Designing a minibinder against a DUF7793 protein

A methionine lay on a helix of the target, a DUF7793 domain-containing protein from Flavobacteriaceae, with a phenylalanine and a tyrosine about one turn along. Together they formed a greasy patch bordered by loops and charged side chains. Every structure and binding outcome described here was predicted by computation, not measured.

The target sequence: MRPDYENAYAEYRIKAGILFLYYKPEACLSLKAAEEVVQDRLAVQMGQPYPVYCDVRPIIDSEKEARDFLSQNGNALVRALAFRIDYPVTEIMMQFYLQNGSAAIPTQLVFDIRTAWNFLSSFRE

The starting 63-residue minibinder: MKTKEEVKEELKELIEEAKEYAKKTGSKEIESIRKEIAKVQKSESATIFILKIGIEILEKLLK

A model of the two together, with the target as the first chain:
């Protein structure tokens, strides 16, 4: 499946009113990478807000500065956010982490694309 | 650049501190999240990314 856009760190596709963001395999999030990922997402959106599906499973490492940047700047033009994560070991940790750094948008952790669709589809348009 | 083993060791130390803090304060919330982070610390499949999230959570809770 071809993305609408890709950079060195992620692939982007808008389909059925939802923006899908997939980090590339074994992604290491430097501050530079996080900045480019957000900048290019905003460019793909062309000024339009979208519900976003973000598959973070490929991320294997991150800098503190990247995490701080994403927590402060990552939700621009995002109507709702579904994070795709691995189910068994991360859900409670990620819920706690997101509560403590959350922006004021609806956010859900998901373990499959169908659940993401069910959550995000009401935020289209 | 830290190795996965170095990150796991740092996290292990914080887990023990959080355990002692939870006992002293009686915090059920801190004890619950500490237990989940301990499961992740012992996981062979855990990435450096998720281990660093665990560290950040515990550092925030202990301050």
């Amino acid at each position: 499946m071809r993305p609408d856009y890709e950079n060195a760190y992620a692939e982007y596709r808008i389909k059925a009113g939802i923006l899908f963001l997939y980090y590339k395999p074994e992604a290491c999030l430097s501050l530079k990478a996080a900045e480019e990922v957000v900048q290019d997402r905003l460019a793909v959106q062309m000024g339009q807000p979208y519900p976003v599906y973000c598959d973070v499973r490929p991320i294997i490492d991150s800098e503190k500065e990247a995490r701080d940047f994403l927590s402060q700047n990552g939700n621009a033009l995002v109507r709702a956010l579904a994070f795709r994560i691995d189910y068994p070991v991360t859900e409670i940790m990620m819920q706690f982490y997101l509560q403590n750094g959350s922006a004021a948008i609806p956010t859900q952790l998901v373990f499959d694309i169908r659940t993401a669709w069910n959550f995000l589809s009401s935020f289209r348009e | 650049m830290k190795t996965k083993e170095e990150v796991k060791e740092e996290l292990k130390e914080l887990i023990e501190e959080a355990k002692e803090y939870a006992k002293k304060t009686g915090s059920k919330e801190i004890e619950s999240i500490r237990k989940e982070i301990a499961k992740v610390q012992k996981s062979e499949s855990a990435t450096i990314f998720i281990l660093k999230i665990g560290i950040e959570i515990l550092e925030k809770l202990l301050k």

That methionine, the target's Met93, was covered by the binder's second and third helices, while the start of the third met the target loop from Ile59 to Ser62. Each round made one or more swaps in the template, meaning the best binder so far.

Round 1 changed phenylalanine 49 to tryptophan, isoleucine 53 to threonine and glutamate 56 to arginine, and the modelled interface deteriorated sharply. In the template, these third-helix residues had respectively gripped that target loop, covered target Met93 and Tyr97, and formed a salt bridge with target Arg67. The variant could not be placed reliably, and no single swap could be blamed.

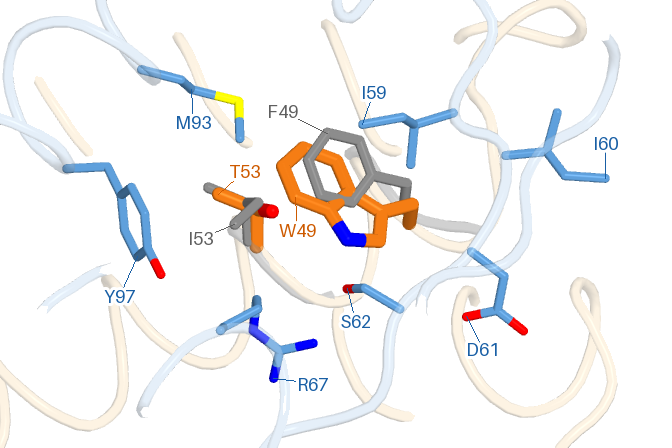
Phenylalanine 49 to tryptophan and isoleucine 53 to threonine, overlaid on the template's pose near target Ile60, Met93 and Tyr97, with old side chains gray, new ones orange and target residues blue. In every panel, a dashed line is a polar contact in that particular model; only those that persist from model to model count as bonds in the text.

Round 2 took isoleucine 37 to valine, glycine 54 to tryptophan and leucine 61 to valine. The modelled interface deteriorated badly, leaving no dependable pose. Binder Ile37 had rested on target Met93, and Leu61 on target Phe96. The binder's Gly54 had only grazed Met93, but may have left too little room for tryptophan.

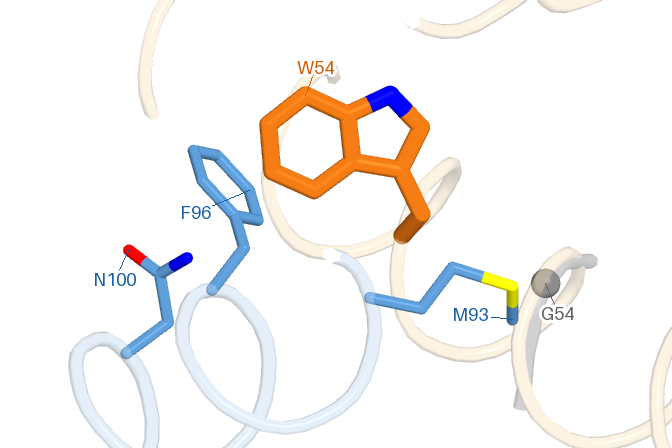
Glycine 54 to tryptophan, overlaid on the template's pose near target Met93, Phe96 and Asn100.

With phenylalanine 49 to serine, isoleucine 53 to valine and glutamate 56 to tyrosine in round 3, the modelled interface deteriorated steeply. No trustworthy pose emerged, perhaps because two packing side chains shrank while the charge facing target Arg67 disappeared.

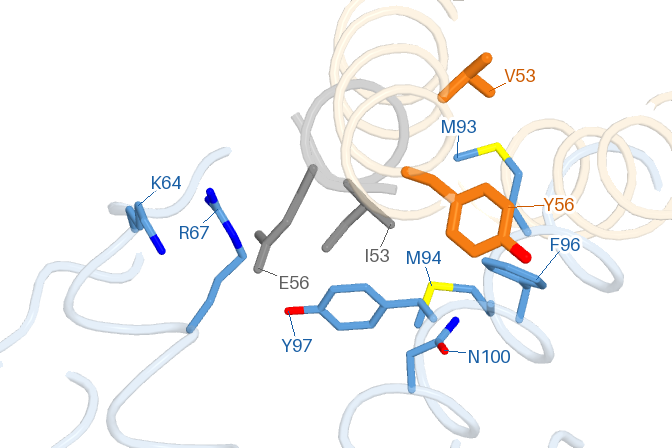
Glutamate 56 to tyrosine and isoleucine 53 to valine, overlaid on the template's pose near target Arg67, Met93 and Tyr97.

Round 4 changed isoleucine 48 to asparagine, and the modelled interface improved greatly. At the start of the third helix, isoleucine had made a backbone hydrogen bond with target Ile60 while pressing a greasy side chain against target Asp61. Asparagine kept both contacts and added a hydrogen bond to Asp61, so its amide probably suited that charged neighbour better. Binder Met1 also gained contact with Asp61, and binder Ile53 with target Met94. This became the template.

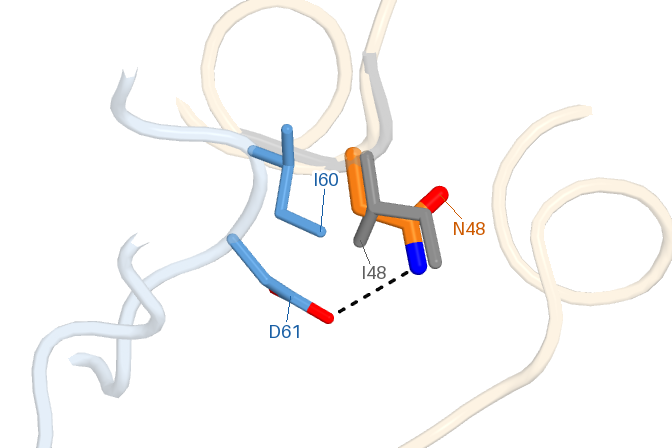
Isoleucine 48 to asparagine beside target Ile60 and Asp61.

Glutamate 56 to methionine, in round 5, made the modelled interface deteriorate heavily. Methionine lay against target Arg67, Asp68 and Tyr97 but could not keep the salt bridge, and binder Lys52 now sat near the likewise positive Arg67. Packing apparently could not replace charge pairing.

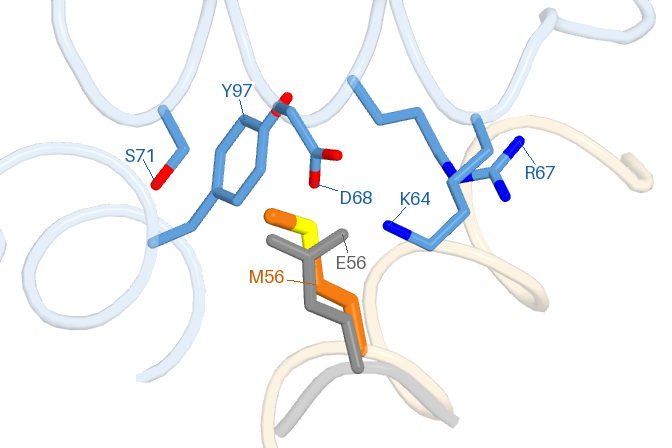
Glutamate 56 to methionine beside target Arg67, Asp68 and Tyr97.

Round 6 combined serine 45 to arginine, threonine 47 to asparagine and lysine 60 to phenylalanine. The modelled interface improved. In the binder loop, where serine had lacked a steady partner, Arg45 formed a salt bridge with target Asp86 and leaned on target Tyr87, which binder Ser43 now also touched and hydrogen bonded. Binder Asn47 kept threonine's contact with target Ile60 and added a hydrogen bond to the backbone of target Ile59. Binder position 60 had no lasting contact before or after. The loop swaps seemed the likelier contributors, though none was tested alone, and all three entered the template.

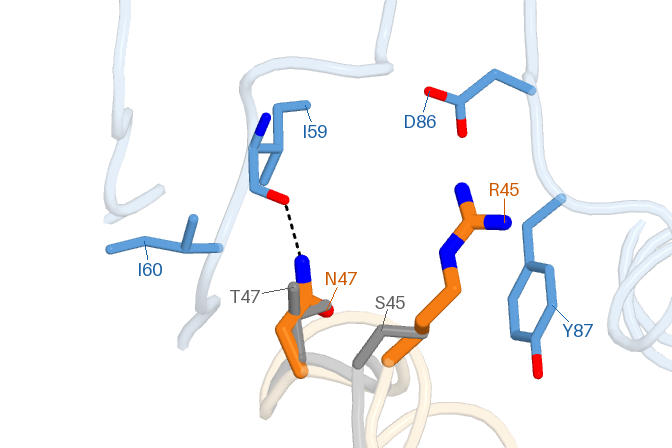
Threonine 47 to asparagine and serine 45 to arginine beside target Ile59, Ile60, Asp86 and Tyr87.

Round 7 brought glutamate 36 to alanine, valine 40 to leucine and phenylalanine 49 to tyrosine, and the modelled interface deteriorated severely. Binder Glu36 had touched target Ile92, and Val40 had nestled among target Val89, Thr90 and Met93. Larger side chains at 40 and 49 may have crowded the fit, but there was no reliable pose to check.

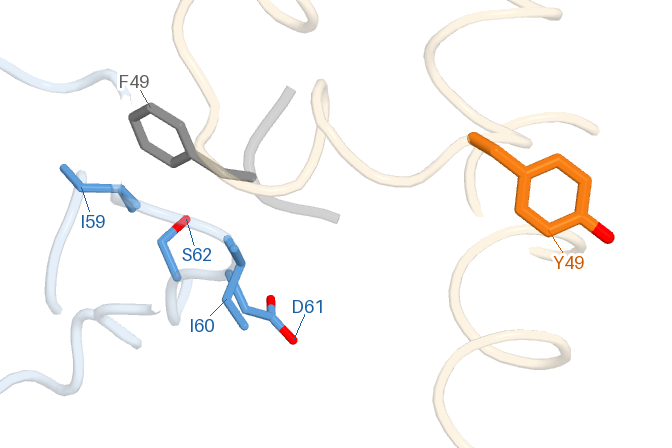
Phenylalanine 49 to tyrosine, overlaid on the template's pose near target Ile59 through Ser62.

After isoleucine 33 to valine in round 8, the modelled interface deteriorated. This second-helix position still reached target Phe96, but binder Glu29, Val40 and Ser43 lost their packing against target Phe96, Thr90 and Tyr87, respectively. Removing one carbon may have shifted how the helix sat.

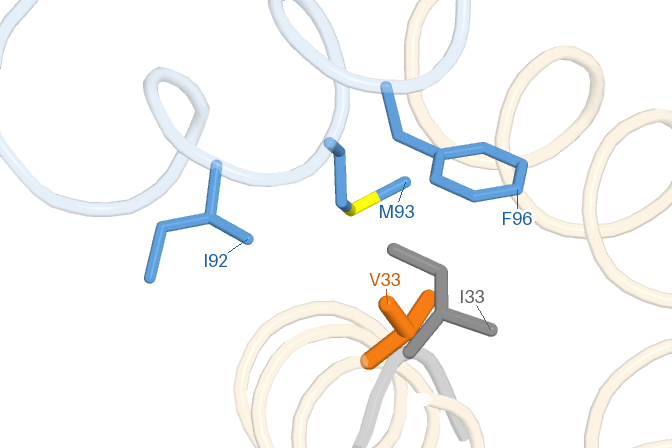
Isoleucine 33 to valine beside target Ile92, Met93 and Phe96.

Round 9 changed glutamate 36 to isoleucine, arginine 45 to leucine and asparagine 48 to valine. The modelled interface deteriorated greatly. Each greasy replacement kept its packing partner, but the salt bridge to target Asp86 and hydrogen bonds to target Ile60 and Asp61 vanished, suggesting that these loops favored polar partners.

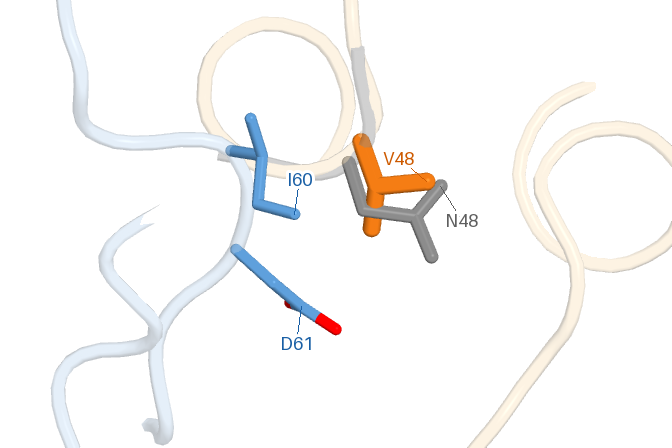
Asparagine 48 to valine beside target Ile60 and Asp61.

Glutamate 56 to aspartate, in round 10, left the modelled interface about the same. The shorter acid gave up its hydrogen bond and packing with target Tyr97 but paired with target Lys64 as well as Arg67. It looked like an even trade, and the template kept glutamate.

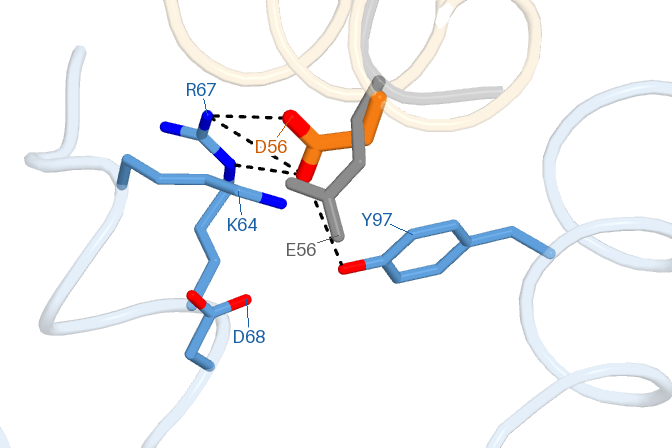
Glutamate 56 to aspartate beside target Lys64, Arg67 and Tyr97.

Round 11 took isoleucine 37 to alanine, and the modelled interface deteriorated. Isoleucine had pressed on target Met93 from the second helix, whereas alanine hardly reached it, and binder Ile53 lost it too. The methionine was probably left less well covered, despite a new contact from binder Glu36.

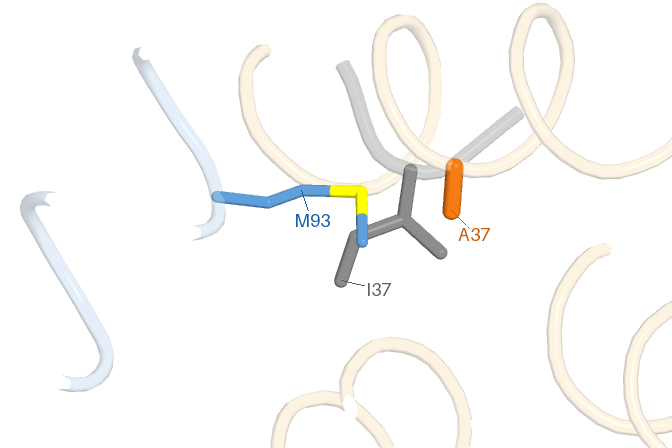
Isoleucine 37 to alanine beside target Met93.

When round 12 changed glutamate 56 to tryptophan, the modelled interface deteriorated sharply. The ring spread over target Arg67, Ser71 and Tyr97 and hydrogen bonded to target Asp68. As with methionine, the added contacts seemed a poor substitute for the salt bridge.

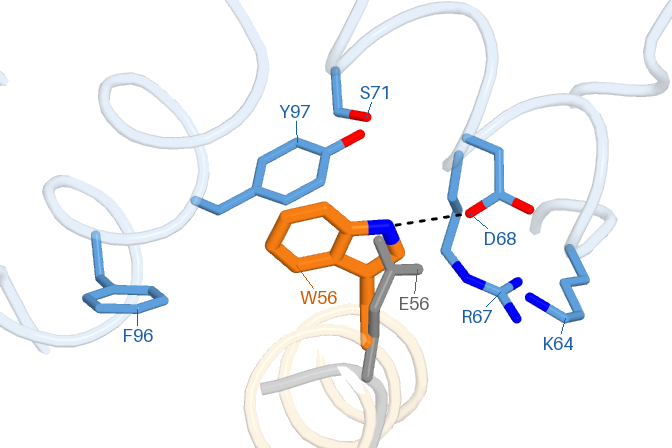
Glutamate 56 to tryptophan beside target Arg67, Asp68, Ser71 and Tyr97.

Round 13 combined isoleucine 50 to phenylalanine, glutamate 56 to aspartate and leucine 61 to glutamate, and the modelled interface deteriorated badly. Binder Phe50 lost isoleucine's hold on target Thr90, and Glu61 lost leucine's on target Phe96. Aspartate again formed salt bridges and had been tolerated alone, so suspicion fell on the other two swaps.

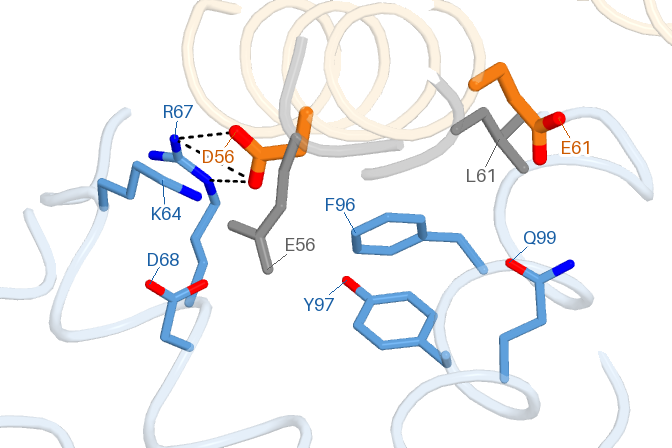
Glutamate 56 to aspartate and leucine 61 to glutamate beside target Lys64, Arg67 and Phe96.

Glutamate 16 to lysine, phenylalanine 49 to tyrosine and isoleucine 50 to aspartate followed in round 14. The modelled interface deteriorated steeply, and the binder's placement became uncertain. Position 16, in the first helix, had made no steady contact, so likelier causes were a buried charge near target Thr90 or the added hydroxyl near target Ile60.

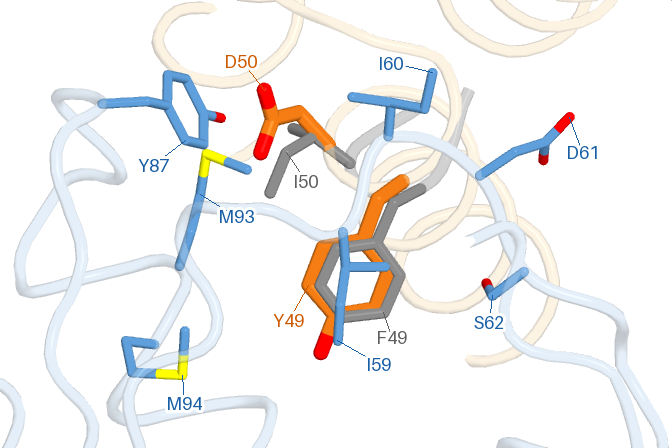
Phenylalanine 49 to tyrosine and isoleucine 50 to aspartate, overlaid on the template's pose near target Ile60, Tyr87 and Met93.

Round 15 took isoleucine 53 to valine, glutamate 56 to histidine and leucine 61 to valine, bringing a large deterioration in the modelled interface. Binder Val53 kept target Tyr97 but lost Met93 and Met94, while binder Val61 still reached target Phe96. Histidine hydrogen bonded to target Asn100 but made no salt bridge. Either loss could have mattered.

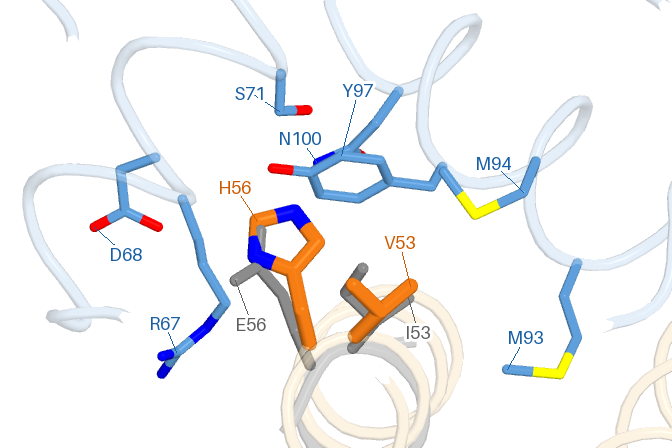
Glutamate 56 to histidine and isoleucine 53 to valine beside target Arg67, Met93, Tyr97 and Asn100.

In round 16, isoleucine 33 to glutamine, valine 40 to isoleucine and isoleucine 57 to valine made the modelled interface deteriorate severely. All three positions had faced the target helix, with binder Ile57 spanning its Met93, Phe96 and Tyr97. Without a credible pose, contacts could not explain the result.

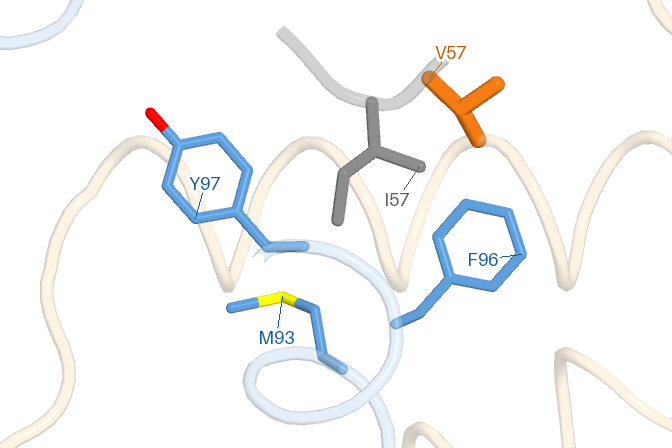
Isoleucine 57 to valine, overlaid on the template's pose near target Met93, Phe96 and Tyr97.

Round 17 changed only isoleucine 33 to glutamine. The modelled interface deteriorated greatly, this swap alone being enough to leave the pose uncertain. A polar amide was presumably a poor match for target Phe96, where even the greasy but smaller valine had fallen short.

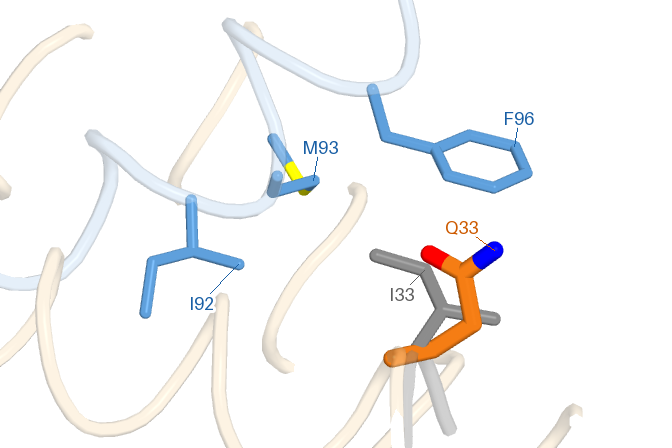
Isoleucine 33 to glutamine, overlaid on the template's pose near target Ile92, Met93 and Phe96.

With glutamate 36 to serine in round 18, the modelled interface was essentially unchanged. Serine still touched target Ile92 and added a hydrogen bond to the backbone of target Met93. The charge here seemed dispensable, but the template stayed as it was.

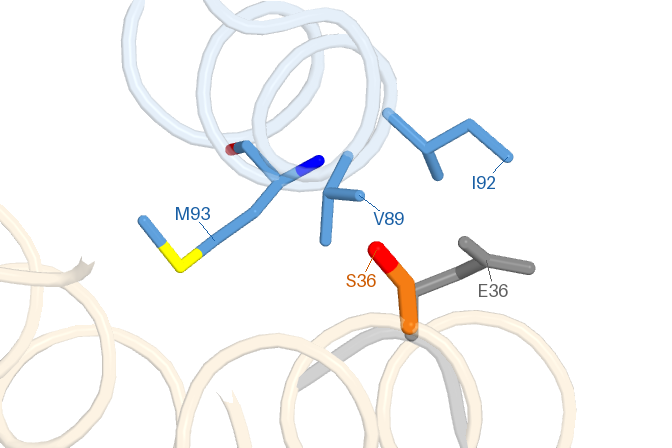
Glutamate 36 to serine beside target Val89, Ile92 and Met93.

The best design was the template from round 6, carrying Arg45, Asn47, Asn48 and Phe60. Its interface was confidently predicted and greatly improved over the starting model.

Its sequence: MKTKEEVKEELKELIEEAKEYAKKTGSKEIESIRKEIAKVQKSERANNFILKIGIEILEFLLK

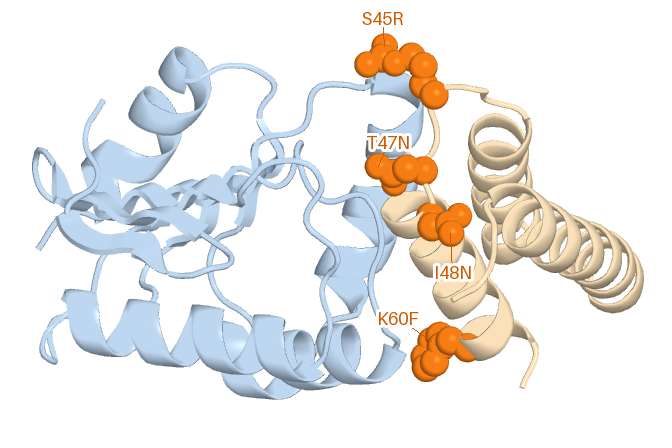
The final complex, with the target pale blue, the binder pale orange and side chains that differ from the start as orange spheres.

Overall, the predictions favored a greasy centre with polar edges. Binder Ile33, Ile37, Val40, Ile50, Ile53, Ile57 and Leu61 covered the target helix around Met93, Phe96 and Tyr97, and binder Phe49 held the loop around target Ile60, though of these only 33 and 37 were tested singly. At the edges, the models favored asparagine at 48 facing target Asp61, either acid at 56 facing target Arg67 and, less certainly, arginine at 45 and asparagine at 47. They argued against shrinking 33 or 37, making 33 polar, trading the acid at 56 for bulk, or making the loop-facing polar residues greasy.